Mutational analysis of a minibinder interface

The target is an NADPH-dependent FMN reductase-like domain-containing protein, modelled with the sequence: MTTIFINASPNKEGMTSKWGAKVLEGIDYERIDLVDFHIAQLGQVKVNDDFDAVMDRLAKANYVVIGTPIYWWDISGLLKTFIDRWTELFQIGLDSENAPLHQLPVLWIVQGAAPEEAIPGIERMLENISKRFMMDSQGILYQKKQISEANRQLKQMLVDKNK

The starting design is a minibinder of 63 residues: NPRREKNSALWRAVQAIKREQQELAQELEEHGDEMSEEEREEIRERIEELEELMEERREKAKQ

Nothing here has been measured in an assay; all structures and effects on binding are computed predictions.

The first candidate, R3N in helix 1 of the binder, is set against the starting design, and its predicted binding is inferior. R3 hydrogen bonds to the backbone of target loop residue E97, whereas asparagine only grazes target Q103. Binder Q15 gains a hydrogen bond to target D52, but asparagine may be too short for its position. The starting design remains the parent, the best design so far, on which the next mutation is made.

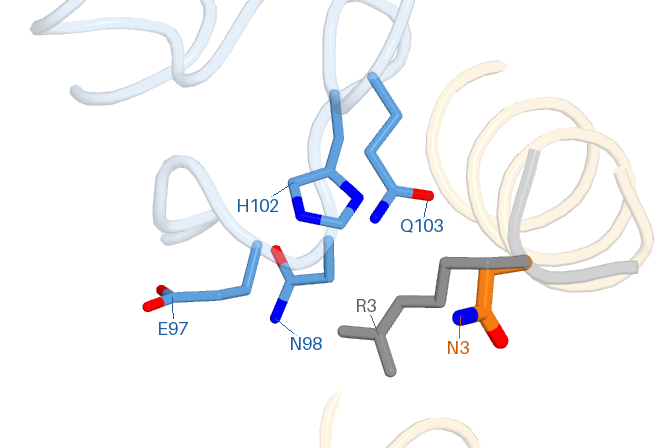
R3N near target E97, H102 and Q103, with the old side chain in gray, the new one in orange and target residues in blue. Dashes in these pictures mark polar contacts in a single prediction; the text goes by what most predictions agree on, which may be fewer bonds.

The R4M/R12Y candidate, altered in helix 1, is predicted to lose much of its affinity and is discarded. In the parent, R4 hydrogen bonds to the backbone of target L58, A59, A61, P100 and H102, while R12 scarcely reaches target K60. The candidate cannot be placed reliably on the target. Methionine lacks arginine's side-chain hydrogen bond donors, a plausible cause, although the mutations are not separated.

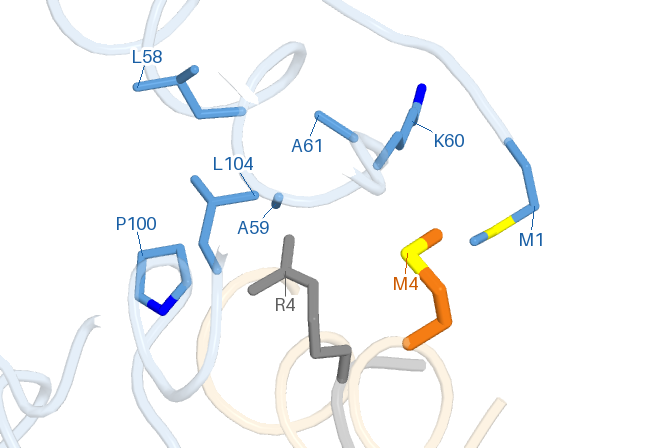
R4M with target L58, A59, A61, P100 and L104.

With Q15W in helix 1, the modelled binder appears to outbind the parent. Glutamine only brushes target D52 and D56, but tryptophan lies against F51, D52, E88 and I92 on the target's helices, and binder R12 now meets target D56. The broad indole ring probably covers surface that glutamine leaves exposed. This candidate becomes the parent.

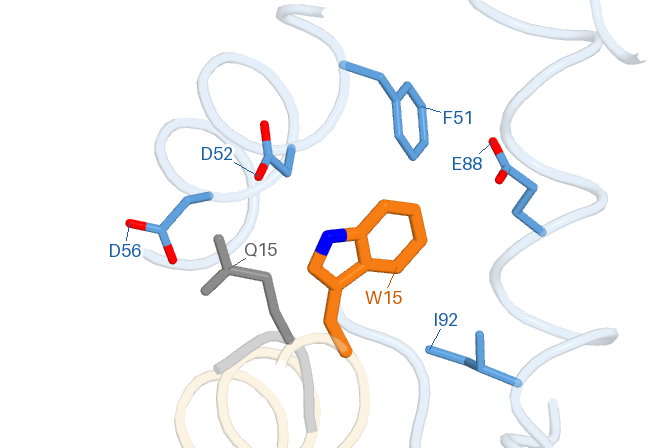
Q15W with target F51, D52, D56, E88 and I92.

After R4H/V14I/K18E, all in helix 1, the binder is expected to hold the target far more loosely than the parent does. In the parent, R4 bonds to the target backbone, V14 touches target I92 and L94, and K18 also rests on I92. No dependable arrangement emerges for the candidate, which is dropped. Histidine may lack the reach to replace R4, though either other mutation could contribute.

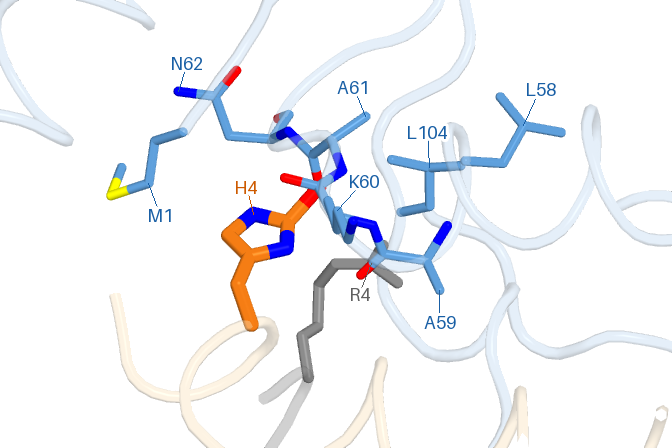
R4H with target L58, A59, A61, N62 and L104.

When the S8A candidate is compared with the parent, its computed binding is indistinguishable. Serine and alanine at this helix 1 position both sit against target A59, which suggests that the hydroxyl adds little. The parent keeps S8.

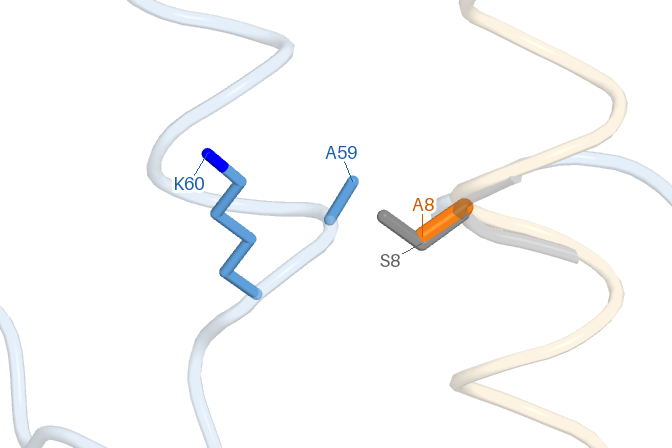
S8A beside target A59 and K60.

The K62S candidate, mutated in helix 2, loses predicted affinity. Lysine makes only glancing contact with target N98, and serine has no lasting partner on the target. Elsewhere, binder W11 gains a hydrogen bond to target D56 while binder R12 stops packing against it. These small shifts do not clearly explain the loss, and K62 stays.

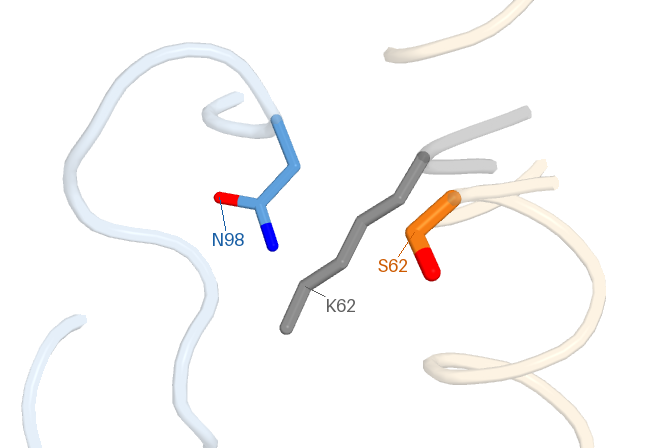
K62S near target N98.

With R12K in place, the modelled binder falls far short of the parent. From helix 1, arginine packs against target D56 and forms a salt bridge with it, despite the nearby positive charge of target K60. Lysine keeps only that unfavorable neighbor, and binder W11 loses contact with target D52. Uncompensated repulsion may contribute, though it need not account for so large an effect. R12 is retained.

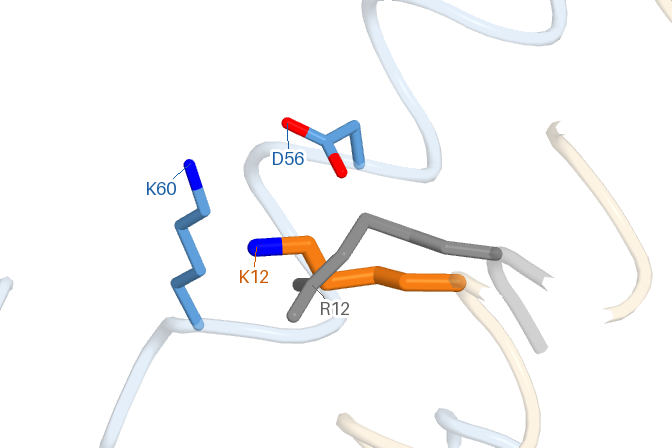
R12K with target D56 and K60.

After W11Y/K18F/Q22R along helix 1, the binder is predicted to grip the target more tightly than the parent does. Y11 keeps tryptophan's contacts with target M55, L89 and P100, giving up D52 and I92 and adding D56. F18 rests on target I92, as lysine did. Where Q22 had no stable contact, R22 lies against target V45 and forms a salt bridge with E88, albeit close to the like charge of R85. Further along, binder Q26 hydrogen bonds to the backbone of target V45, and binder E30 pairs with target K46. A longer interface may explain the gain, but no single mutation can be credited. All three pass into the new parent.

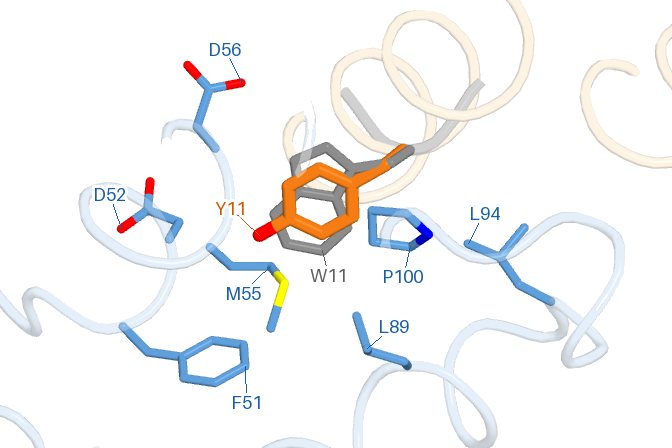
W11Y with target D52, M55, D56, L89 and P100.

Set against this parent, the R4W/N7I candidate has greatly inferior predicted binding. Near the start of helix 1, tryptophan trades the hydrogen bonds of R4 for contact with target M1. Isoleucine still touches target N98 and A99 but loses the bonds from N7 to the backbone of target E97 and A99. Binder N1 and R3 also lose their hydrogen bonds. This region apparently needs well-placed polar groups more than bulk, and neither mutation is kept.

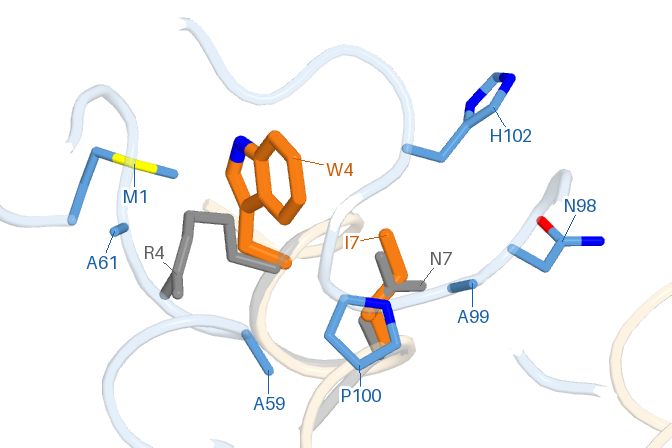
R4W/N7I, with the old binder laid onto the new pose, near target M1, A61, N98, A99, P100 and H102.

The R58L candidate gains computed affinity and becomes the parent. On helix 2, arginine hydrogen bonds to the backbone of target I92 and touches G93 and L94, while leucine touches only G93. On helix 1, Y11 gains a hydrogen bond to target D56 and contact with L94, and W15 a hydrogen bond to target D52. Meanwhile, binder R4 loses its bond to target A59, and binder R12 its packing and salt bridge with D56, so that bridge seems dispensable here. The benefit may be indirect, arising from better seating of the aromatic residues.

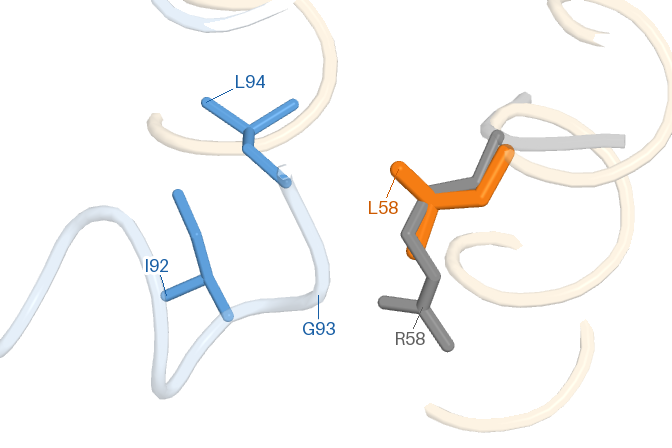
R58L with target I92, G93 and L94.

With R4L in place, the binder is predicted to underperform the parent by a wide margin, and the mutation is rejected. Leucine touches only target M1, forfeiting the bonds to the backbone of target L58, A61, P100 and H102 and the packing against Q103 and L104. Binder Y11 and W15 also lose their hydrogen bonds. This single mutation isolates position 4 and supports the inference that arginine anchors helix 1 by donating hydrogen bonds to backbone carbonyls.

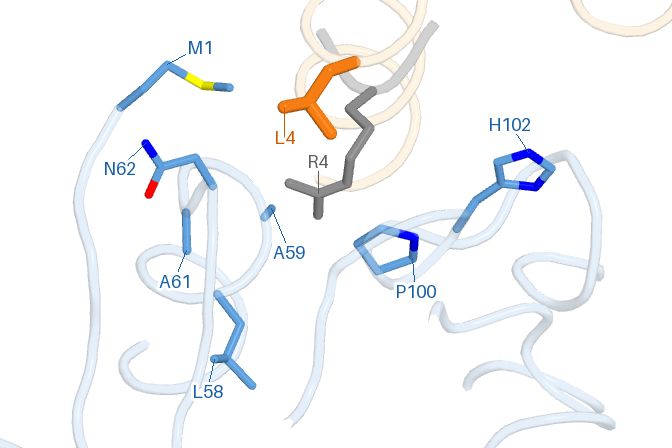
R4L with target M1, L58, A61, P100 and H102.

After W15R/L58I, the modelled binder holds the target more loosely than the parent does. R15 forms salt bridges with target D52 and D56 but abandons tryptophan's contacts with F51, E88 and I92, and binder Y11 loses its hold on D56. On helix 2, I58 touches target L94 as well as G93. Charge pairs seem a poor exchange for aromatic packing, although the effect of L58I is not isolated. The parent is unchanged.

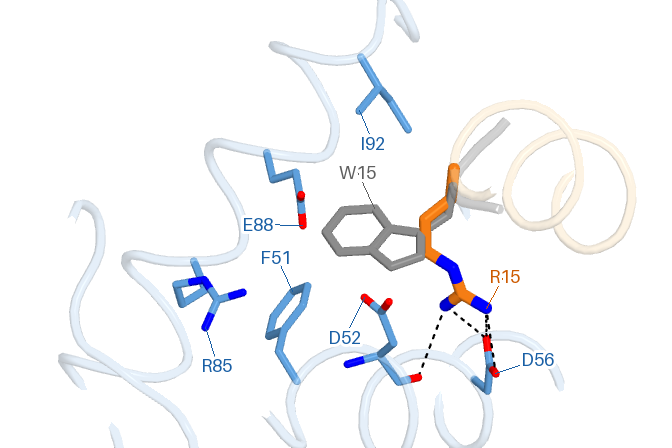
W15R with target F51, D52, D56, E88 and I92.

The R19K/Q26V candidate is compared with the parent, and its predicted binding is superior. In helix 1, K19 preserves the salt bridge with target D52. Q26 only skims the target loop of V45, K46 and V47 in the parent, whereas valine settles against V47. This nonpolar contact is a plausible source of the gain, but the lysine may also matter. Both mutations are carried forward.

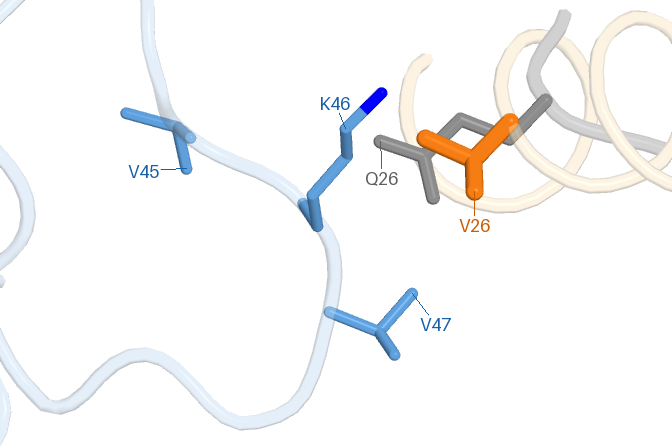
Q26V beside target V45, K46 and V47.

The R3Q candidate is expected to keep its affinity. Glutamine loses arginine's hydrogen bond to the backbone of target E97 and its packing against H102, remaining in faint contact with both and with Q103. That bond therefore seems inessential, and the earlier loss with asparagine may reflect its shorter side chain or the different parent. R3 remains.

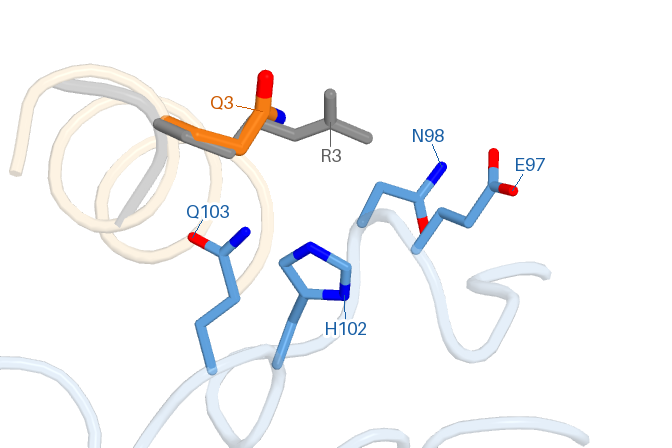
R3Q near target E97, H102 and Q103.

With Y11L in helix 1, the modelled binder appears much weaker than the parent. Leucine retains target M55 and P100 but loses A59, L89, L94 and D56, including the hydrogen bond to the last. New contacts made by binder R4, V14 and W15 do not compensate. Since both tryptophan and tyrosine are accommodated here, the site probably calls for a large aromatic ring. Y11 is kept.

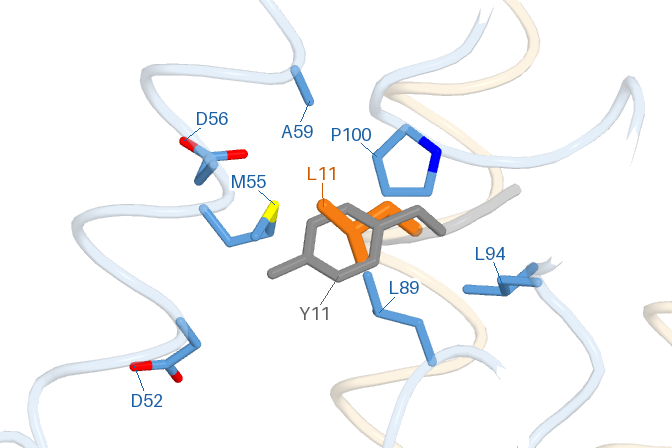
Y11L with target M55, D56, A59, L89, L94 and P100.

After W15L, one helical turn further on, the binder is predicted to hold on far more loosely than the parent does. Leucine touches only target D52, losing the hydrogen bond to it and the packing against F51, E88 and I92. Binder Y11 also comes away from target D56 and A59. Like glutamine and arginine, leucine seems unable to cover the surface that the indole spans, and the mutation is discarded.

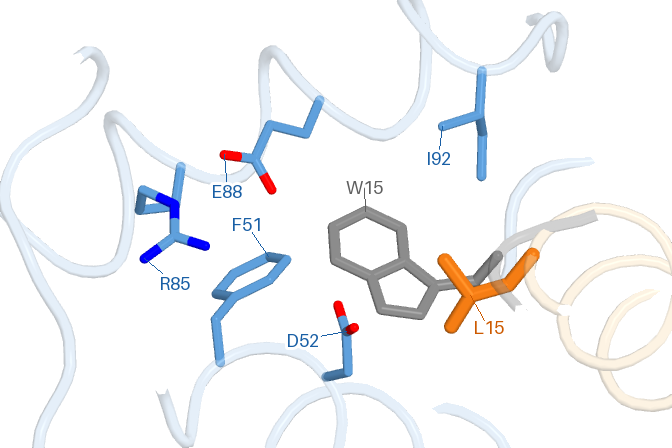
W15L with target F51, D52, E88 and I92.

The best design overall is the R19K/Q26V candidate, which carries W11Y/Q15W/K18F/R19K/Q22R/Q26V/R58L relative to the start. Its interface is modelled with confidence, and its predicted binding is far better than that of the starting design.

Its sequence is: NPRREKNSALYRAVWAIFKEQRELAVELEEHGDEMSEEEREEIRERIEELEELMEERLEKAKQ

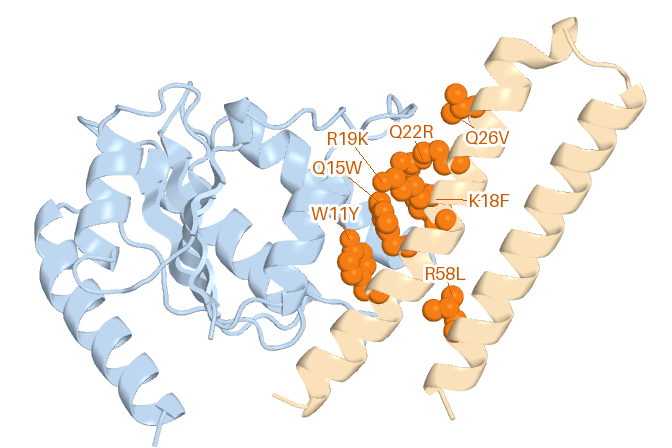
The final complex, with the target in pale blue, the binder in pale orange and side chains that differ from the start as orange spheres.

Against this target, the predictions favor a binder whose first helix carries the interface through positions 4, 11 and 15. Position 4 calls for arginine, bonding to the backbone of target L58, A61, P100 and H102. Position 11 suits a large aromatic residue over target M55, L89 and P100, with tyrosine also able to hydrogen bond to D56. Position 15 favors tryptophan, which spans target F51, D52, E88 and I92.

Around this core, the favored design keeps N7 against the target loop backbone, retains R12 and K62, and places leucine at position 58. It also has nonpolar F18 and V26 facing target I92 and V47, and basic K19 and R22 facing target D52 and E88, although these binder residues were introduced only in combinations. Alanine is tolerated at binder position 8 and glutamine at position 3. The predictions argue against replacing R4, shortening R3 to asparagine, exchanging R12 for lysine despite the conserved charge, or putting leucine in place of the aromatic residues at 11 and 15.